Q: The target here is a DUF4440 domain-containing protein from Rhodospirillaceae bacterium, and the feature that catches the eye is a tryptophan on one of its loops, a broad aromatic surface within reach of a partner. The sequence shown may be one domain of the protein.
Target: MSERDAVLFCNDAFYAAFAGRDVDAMESLWAKVDDVSVIHPGWEPLFGRDAVIESWVGILSNENSPAIECRAARAVVRGESATVVCFEEIEGNFLVATNLFVKQDGAWRMTHHQAAPTSGRPSPEDQDQPPSIN
The binder is a 91-residue minibinder built from helices.
Starting binder: MSRAERRFADFIEYLERSNPGAPKIFRALLRAMIRDNFNSKELFEAGKRYFGDEVDEEIIFLILIFLLFSPEDELEEVLRRMEQEEEEEER

Here is the predicted structure of the unmutated complex.
């Protein structure tokens, strides 16, 4: 598995943890360091692992939290750091997300998440792209 | 003032500066979510009823997202305080 594939797998795990409202999985995905941050839509930035995890505990407790589909994720790996940019589809509307990862003890873990409204959307080609090689 | 109270106060102040009609929409959607138990789909439909008003669609979308990405206990507390203030103003 390439490093890019490993990062994309971790990015998928983040959205799966959100969909399942799985606090334990979410906490495990985030790096075990204090240099983490999150910007939830409409919130001021949160800095520090305790604040980040507390915010996820609160948000995932909201049973009305929306279904999010991660679309058109693109990963860039530079050494032991990685960036994923993707769209988040919610009720036919889009946010654009930036998810940052570091390699910690052989595993990719999140260090930053932010999402913001966008007028952009995934291109039809990205959405309907056939399997590249079978 | 708690961090959550400050976050909500700051968001409402931002709405008022950007679109003076937006705080009224925020309160209506919050009430629908907490008192009427609207799920995300129902809340988006309710928000669409304000399209074409003086408030930009993008601001309505931001309100919807802010509410849906907020802890439920914080939403309940904010709503309770808003309802208490409304009762006091009626006097």
């Amino acid at each position: 598995m390439s490093e890019r594939d490993a990062v994309l797998f971790c990015n998928d795990a983040f959205y799966a943890a959100f969909a399942g409202r799985d606090v334990d999985a979410m906490e495990s995905l985030w790096a075990k360091v204090d240099d983490v941050s999150v910007i939830h839509p409409g919130w001021e930035p949160l800095f520090g692992r305790d604040a980040v995890i507390e915010s996820w505990v609160g948000i995932l407790s909201n049973e009305n939290s929306p279904a999010i589909e991660c679309r058109a994720a693109r990963a860039v790996v530079r050494g032991e750091s990685a960036t994923v940019v993707c769209f988040e589809e919610i009720e036919g509307n889009f946010l654009v997300a930036t998810n940052l990862f570091v390699k910690q003890d052989g595993a990719w873990r999140m260090t930053h998440h932010q999402a913001a409204p966008t007028s952009g959307r995934p291109s039809p080609e990205d959405q309907d792209q056939p399997p590249s090689i079978n | 003032m708690s961090r959550a109270e400050r976050r909500f106060a700051d968001f409402i102040e931002y709405l008022e500066r950007s679109n003076p009609g937006a705080p009224k929409i925020f309160r209506a959607l919050l009430r629908a979510m907490i008192r009427d138990n609207f799920n995300s789909k129902e809340l988006f439909e309710a928000g669409k009823r304000y399209f074409g008003d003086e408030v930009d669609e993008e601001i309505i979308f931001l309100i919807l997202i802010f509410l849906l990405f907020s802890p439920e206990d914080e939403l309940e507390e904010v709503l309770r305080r808003m309802e208490q203030e409304e009762e006091e103003e009626e006097r």
How does it meet that tryptophan, and how far can the answers be trusted?

A: The tryptophan is W43 of the target. Binder residues R7 and P71 lie against it, and the backbone of F69 hydrogen-bonds to it. Around it, binder F61, I65, F66 and F69 cover a largely greasy surface that includes target P41, G42, L95 and P117. At the edges, S40 hydrogen-bonds to target E91, while binder E72 sits near target E63, an acid beside an acid. The structures and the outcomes are all computed: each effect is a structure prediction model's judgement of the interface, and no experiment has confirmed any of them.

Q: The first round makes three mutations to the starting design: F11L in helix 1, F38R in a loop and F44I in helix 3. What happens?

A: The triple mutant is a poorer predicted binder, so the starting design remains the incumbent. F44 rests against target I90 and E91, and I44 keeps only E91. S40 also loses its hydrogen bond to E91. R38 stays at the margin near N64, much as F38 does, and L11 loses a slight contact with G42. The smaller side chain at 44 may cover the strand edge less well, but the three mutations are not separated.

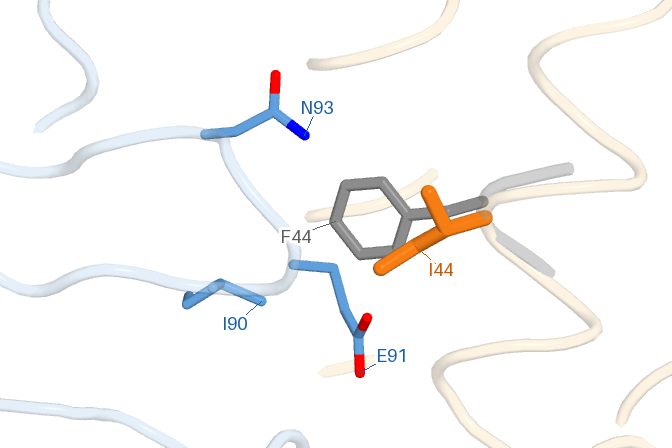
Close-up of F44I near target I90, E91 and N93, with the old side chain in gray, the new one in orange and the target's residues in blue. These views use one predicted model apiece and draw its polar contacts as dashes; the text goes by what most predictions agree on, which may be fewer bonds.

Q: Next is a single mutation on the starting design, M33S in helix 2, close to target N62 and N64. Does it matter?

A: It is predicted to be about neutral, and the incumbent stays. M33 only grazes the two asparagines, and S33 keeps a light touch on N64. With so little contact at stake, trading a long greasy side chain for a small polar one plausibly costs little here.

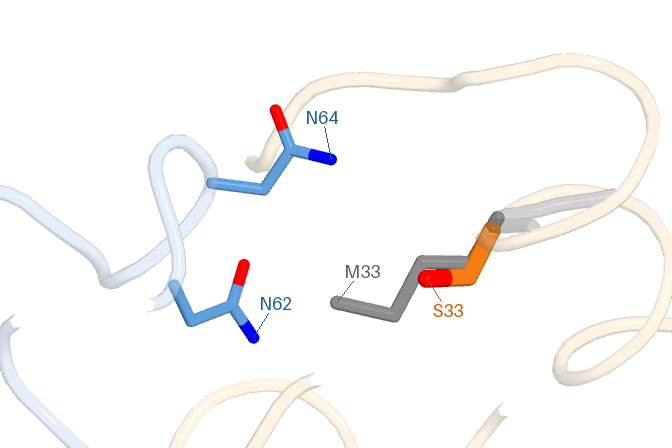
Close-up of M33S beside target N62 and N64.

Q: L62F is also tested alone. Residue 62 is in helix 4, near target P117. How does phenylalanine compare with leucine?

A: L62F is a better predicted binder and becomes the new incumbent. L62 makes only marginal contact with P117, whereas F62 lies against P41, G42 and P117. A flat aromatic ring is a good match for prolines and a glycine, which is the likely reason for the gain.

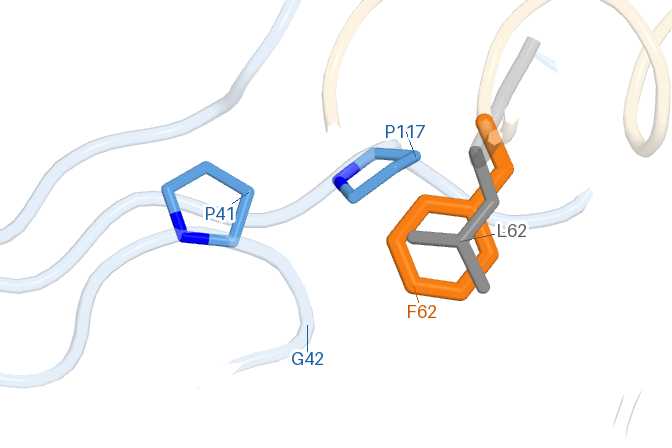
Close-up of L62F with target P41, G42 and P117.

Q: With F62 in place, a round pairs R7M, in helix 1 against W43, with F62A. What is the result?

A: Predicted affinity falls sharply, and the incumbent keeps both R7 and F62. M7 still rests on W43, but A62 has no steady contact with the target, so P41, G42 and P117 all lose their partner at that position. I65 also lets go of I90. The missing ring probably accounts for much of the loss, though the removal of arginine's charge could contribute.

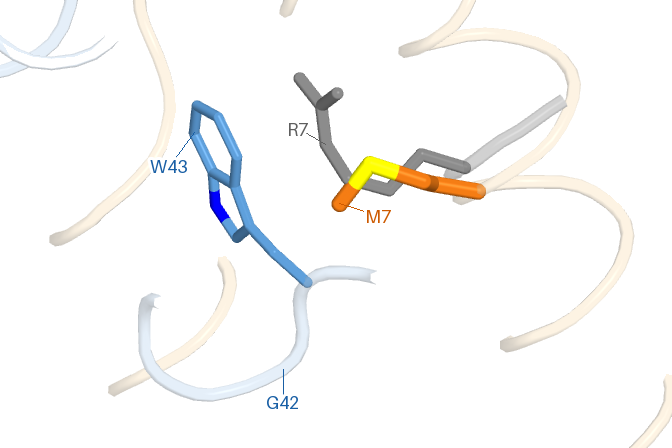
Close-up of R7M near target G42 and W43.

Q: Another round combines R7L, E58M and F69Y. E58 is in helix 4 at the fringe near target S119, and F69 is at the end of that helix, among F18, P41, P66, I68 and I90. What does the trio do?

A: It is strongly deleterious in the prediction, so the incumbent is unchanged. Y69 keeps F18, P41 and its backbone bond to W43, and gains a hydrogen bond to E88, but it leaves P66, I68 and I90. L7 moves from W43 to G42, and the whole binder shifts, with F44 losing both I90 and E91. Tyrosine's polar hydroxyl may sit poorly in so greasy a pocket, but the round cannot assign the blame.

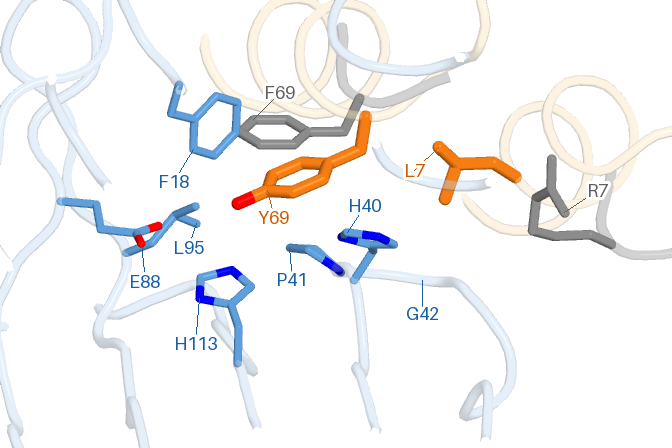
Close-up of F69Y and R7L, with target F18, H40, P41, G42, E88, L95 and H113.

Q: What about R7M together with F66M, in helix 4 against target G42, and S70A, in the loop that follows?

A: This combination is predicted to bind much more weakly, and the incumbent stands. The direct contacts hardly show why: M7 touches both W43 and G42, M66 keeps G42, and A70 keeps its hydrogen bond to N62, which comes from the backbone. The visible losses are at neighbours, where F61 leaves F94 and P117 and F44 leaves I90. Those losses may matter, but they do not clearly explain so large a drop.

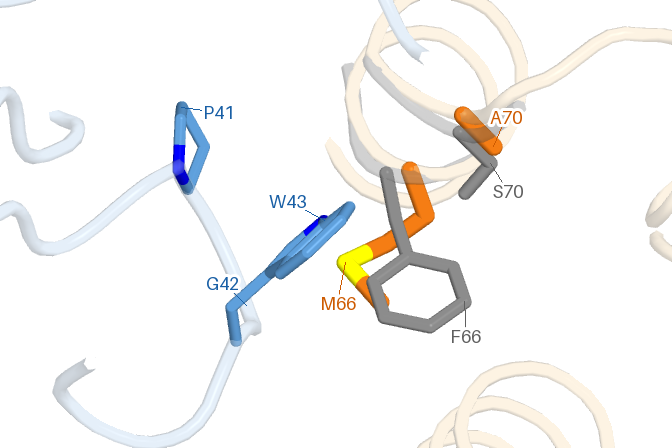
Close-up of F66M and S70A, with target P41, G42 and W43.

Q: F8Q is a single mutation in helix 1, at a residue with no steady contact with the target. Can it have any effect?

A: It can: F8Q is a poorer predicted binder, and F8 is retained. Neither side chain contacts the target steadily, yet F62 loses P41 and I65 loses I90, while F69 gains L95. F8 may help hold the binder's own helices together, a role for which polar glutamine would be less suited.

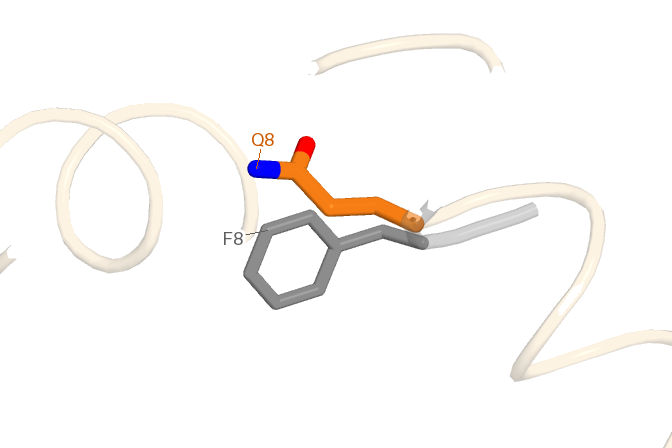
Close-up of F8Q, where no target residue is close enough to be drawn.

Q: L67F, also alone, is in helix 4 beside target N62. Does a larger side chain help there?

A: No, predicted affinity drops heavily, and the incumbent keeps L67. F67 does gain contacts with N62 and N64, along with a backbone bond to N62. But the binder shifts as a whole: S40 loses P66, and F44 loses I90 and E91. The likeliest reading is that the bulkier ring fits only by displacing better contacts elsewhere.

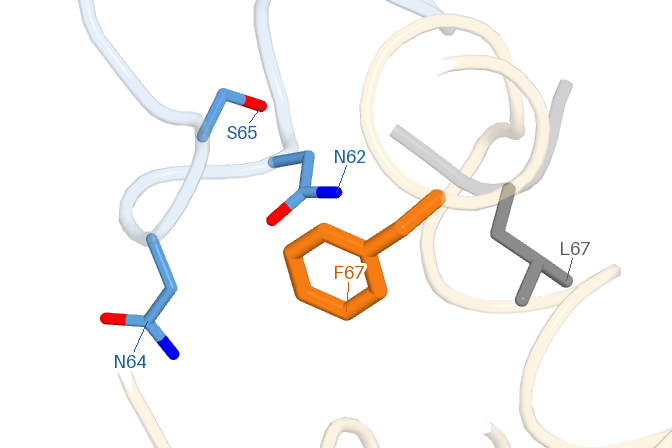
Close-up of L67F near target N62, N64 and S65.

Q: A round returns to position 33 with M33L and adds I60V, in helix 4 away from the target. What changes?

A: Almost nothing; the pair is predicted to be neutral, and the incumbent stays. L33 rests more firmly on N64, residue 60 has no steady contact before or after, and F61 loses P117. Leucine and valine are both greasy, like the residues they replace, which fits the small effect.

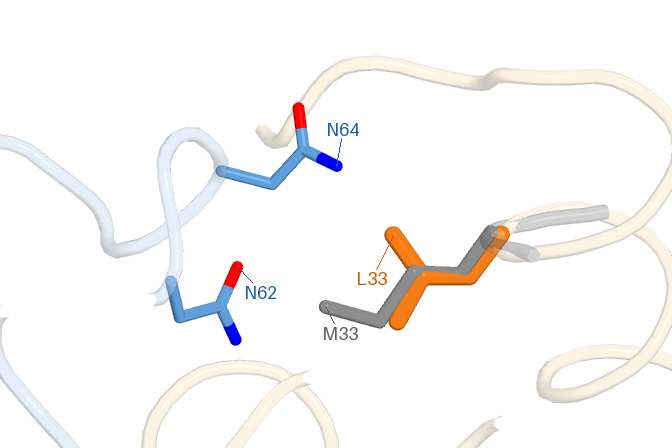
Close-up of M33L beside target N62 and N64.

Q: Now F38K, in the loop near target N64, is paired with E72Q, at the start of helix 5 near S61, N62 and E63. How does the pair fare?

A: It is predicted to bind more tightly, and both mutations join the incumbent. Q72's side chain hydrogen-bonds to the backbone of E63, and its own backbone bonds to S61. K38 gains a backbone bond to N64, and L67 one to N62. Removing a negative charge beside E63 is a plausible source of the gain, though F38K may share the credit.

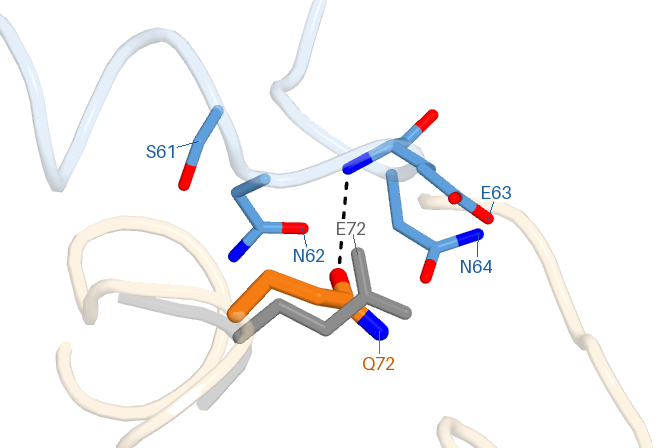
Close-up of E72Q with target S61, N62, E63 and N64.

Q: The next round trims three greasy residues at once: F44V, I65A and F69M. What does the prediction say?

A: The trio is a better predicted binder, and all three mutations are carried forward. V44 keeps E91 but not I90. A65 still touches P41 and L95. M69 holds F18, P41, P66, I68 and the backbone bond to W43, giving up only I90. Meanwhile F11 reaches G42, F66 reaches W43 and F61 picks up I90 while losing P117. Less bulk may let the neighbours settle closer, but no single mutation can claim the gain.

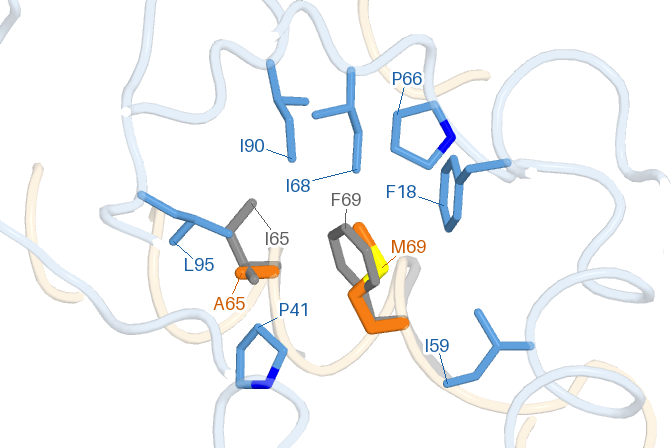
Close-up of F69M and I65A, with target F18, P41, I59, P66, I68, I90 and L95.

Q: What if the two neighbouring phenylalanines in helix 4 both become aliphatic, through F61L and F62I?

A: That makes a poorer predicted binder, and the incumbent keeps both rings. F61 spans I90, N93, F94 and L95, but L61 only grazes N93. I62 still touches P41, G42 and P117. The contacts point mainly to position 61, where leucine probably covers too little of the strands, although the two changes are not tested apart.

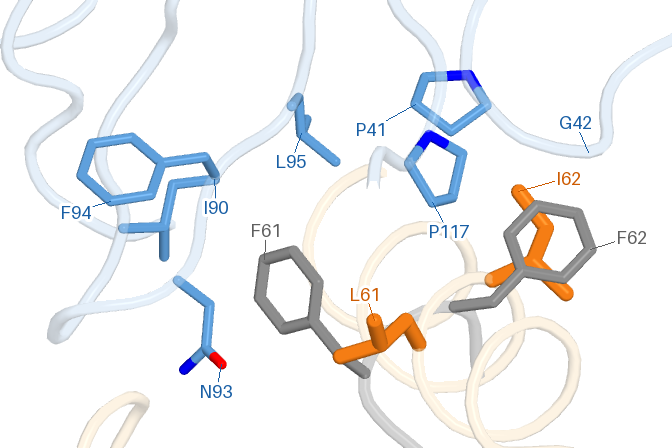
Close-up of F62I and F61L, with target P41, G42, I90, N93, F94, L95 and P117.

Q: I34V and F51V, both away from the target, come with S40A, which sits by P66 and E91. Is the S40 hydrogen bond essential?

A: Not by this prediction: the round is about neutral, and the incumbent is kept. A40 loses the hydrogen bond and its contact with E91 but still touches P66. R3 loses its salt bridge with E44, while N37 gains a hydrogen bond to N64. That new bond may offset some of the losses.

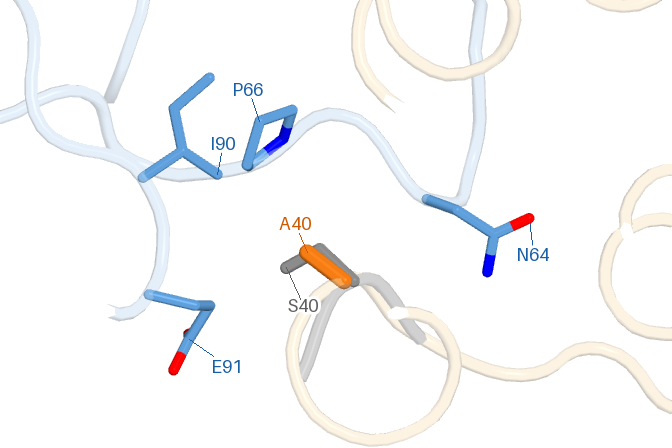
Close-up of S40A near target N64, P66, I90 and E91.

Q: K38H, F61V and S70M come next, two of them in loops and one in the middle of helix 4. What is the outcome?

A: Predicted affinity falls by a large margin, so nothing is adopted. V61 retains only N93 of F61's four contacts, and H38 loses the backbone bond to N64. M70 adds contact with W43 and R7 gains a salt bridge with E44, but M69 loses P41 and its backbone bond to W43. Valine is probably too small to cover the strands at 61, though the other mutations may add to the damage.

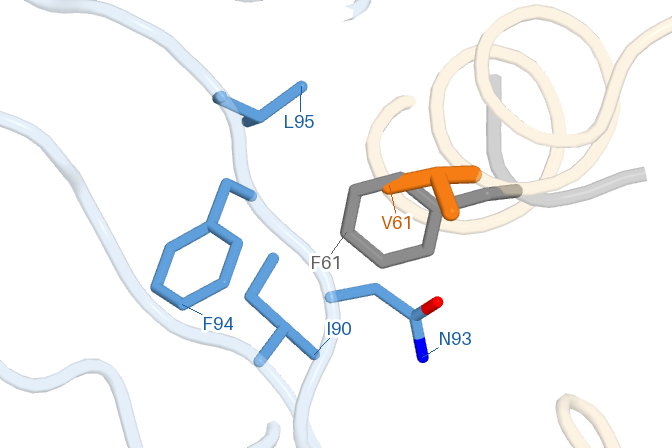
Close-up of F61V with target I90, N93, F94 and L95.

Q: Would more bulk work better, with F62W, A65L and Q72L together?

A: The larger trio is predicted to be deleterious, and the incumbent holds. W62 keeps P41 and P117 but loses G42, and L65 touches the same residues as A65. L72 gives up the hydrogen bonds to S61 and E63 and rests on N62 instead. Leucine cannot replace glutamine's side-chain hydrogen bond, a likely part of the cost in this mixed round.

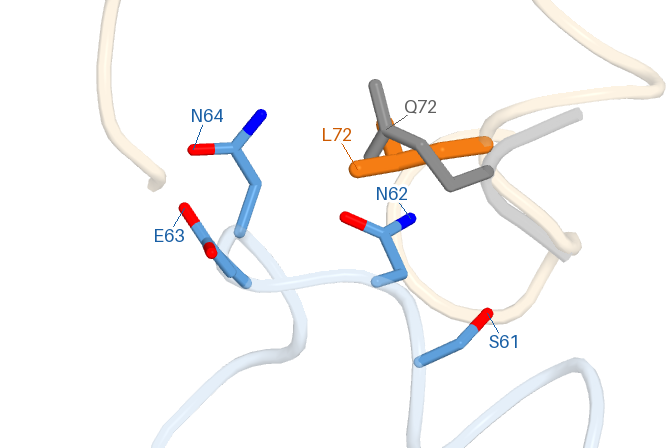
Close-up of Q72L with target S61, N62, E63 and N64.

Q: F61Y keeps an aromatic ring at 61, and N39Q changes a loop residue near N64. How do they do together?

A: As a pair they bind more weakly in the prediction, and the incumbent stays. Y61 gains a hydrogen bond to N93 but loses I90, F94 and L95, while Q39 remains peripheral. The added hydroxyl probably suits this greasy strand surface less well than a plain ring.

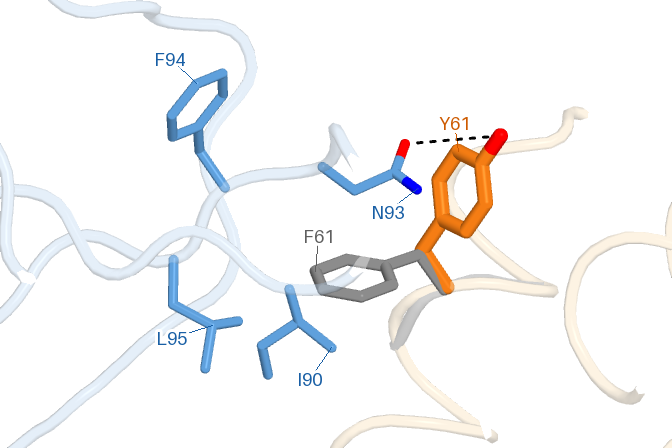
Close-up of F61Y with target I90, N93, F94 and L95.

Q: And K38R, S40E and S70A in a single round?

A: The result is a poorer predicted binder, and the incumbent is not replaced. E40 bonds to the backbone of A67 but brings a negative charge close to E91. R38 loses the backbone bond to N64, A70 keeps the one to N62, and M69 loses F18, P66 and its bond to W43. Repulsion between the two acids is a plausible contributor, but not an isolated one.

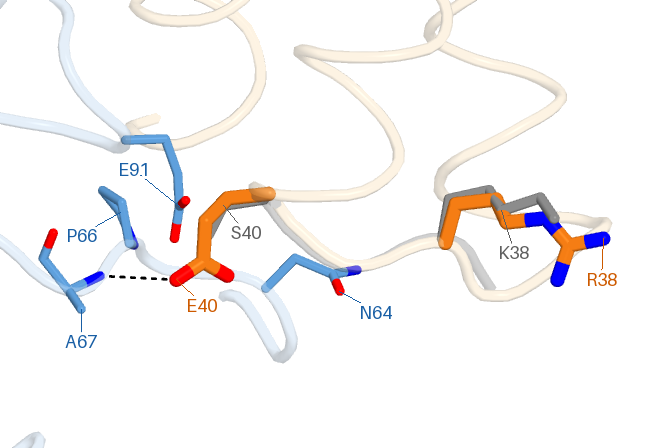
Close-up of S40E and K38R, with target N64, P66, A67 and E91.

Q: Which design stands at the end, and how does it differ from the start?

A: It is the version that took up F44V, I65A and F69M, on top of L62F, F38K and E72Q. It is predicted to be far better than the starting design, and its modelled interface is confident.
Final binder: MSRAERRFADFIEYLERSNPGAPKIFRALLRAMIRDNKNSKELVEAGKRYFGDEVDEEIIFFILAFLLMSPQDELEEVLRRMEQEEEEEER

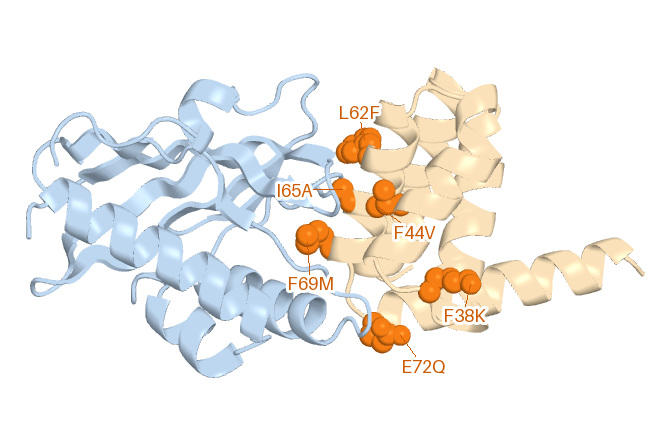
The whole final complex, with the target in pale blue, the binder in pale orange and the side chains that differ from the start as orange spheres.

Q: What does this target want from a binder?

A: The predictions favor a greasy centre with polar, well-matched edges. Phenylalanine at 62 has the clearest support: on its own it beats leucine, and rounds with alanine, isoleucine or tryptophan there all do worse. Phenylalanine at 61 covers I90, N93, F94 and L95, and every round that replaces it is poorer, though always alongside other mutations.

Around P41, modest side chains serve well: alanine at 65 and methionine at 69, with valine at 44 near E91. They arrive together, so their separate worth is unknown, and isoleucine at 44 belongs to a poorer round. Leucine at 67 should stay, since phenylalanine alone is strongly unfavorable. F8 also deserves keeping, despite touching nothing on the target.

At the rim, glutamine at 72 suits E63 better than an acid or a greasy leucine seems to, again judging from combined changes. Serine at 40 is good but not essential, and glutamate there is doubtful beside E91. R7, next to W43, is best left alone, because each round that replaces it falls sharply, though never by itself. Position 33 is tolerant.

What to avoid, then, is lost aromatic cover at 61 and 62, extra bulk at 67, and new negative charge facing E63 or E91.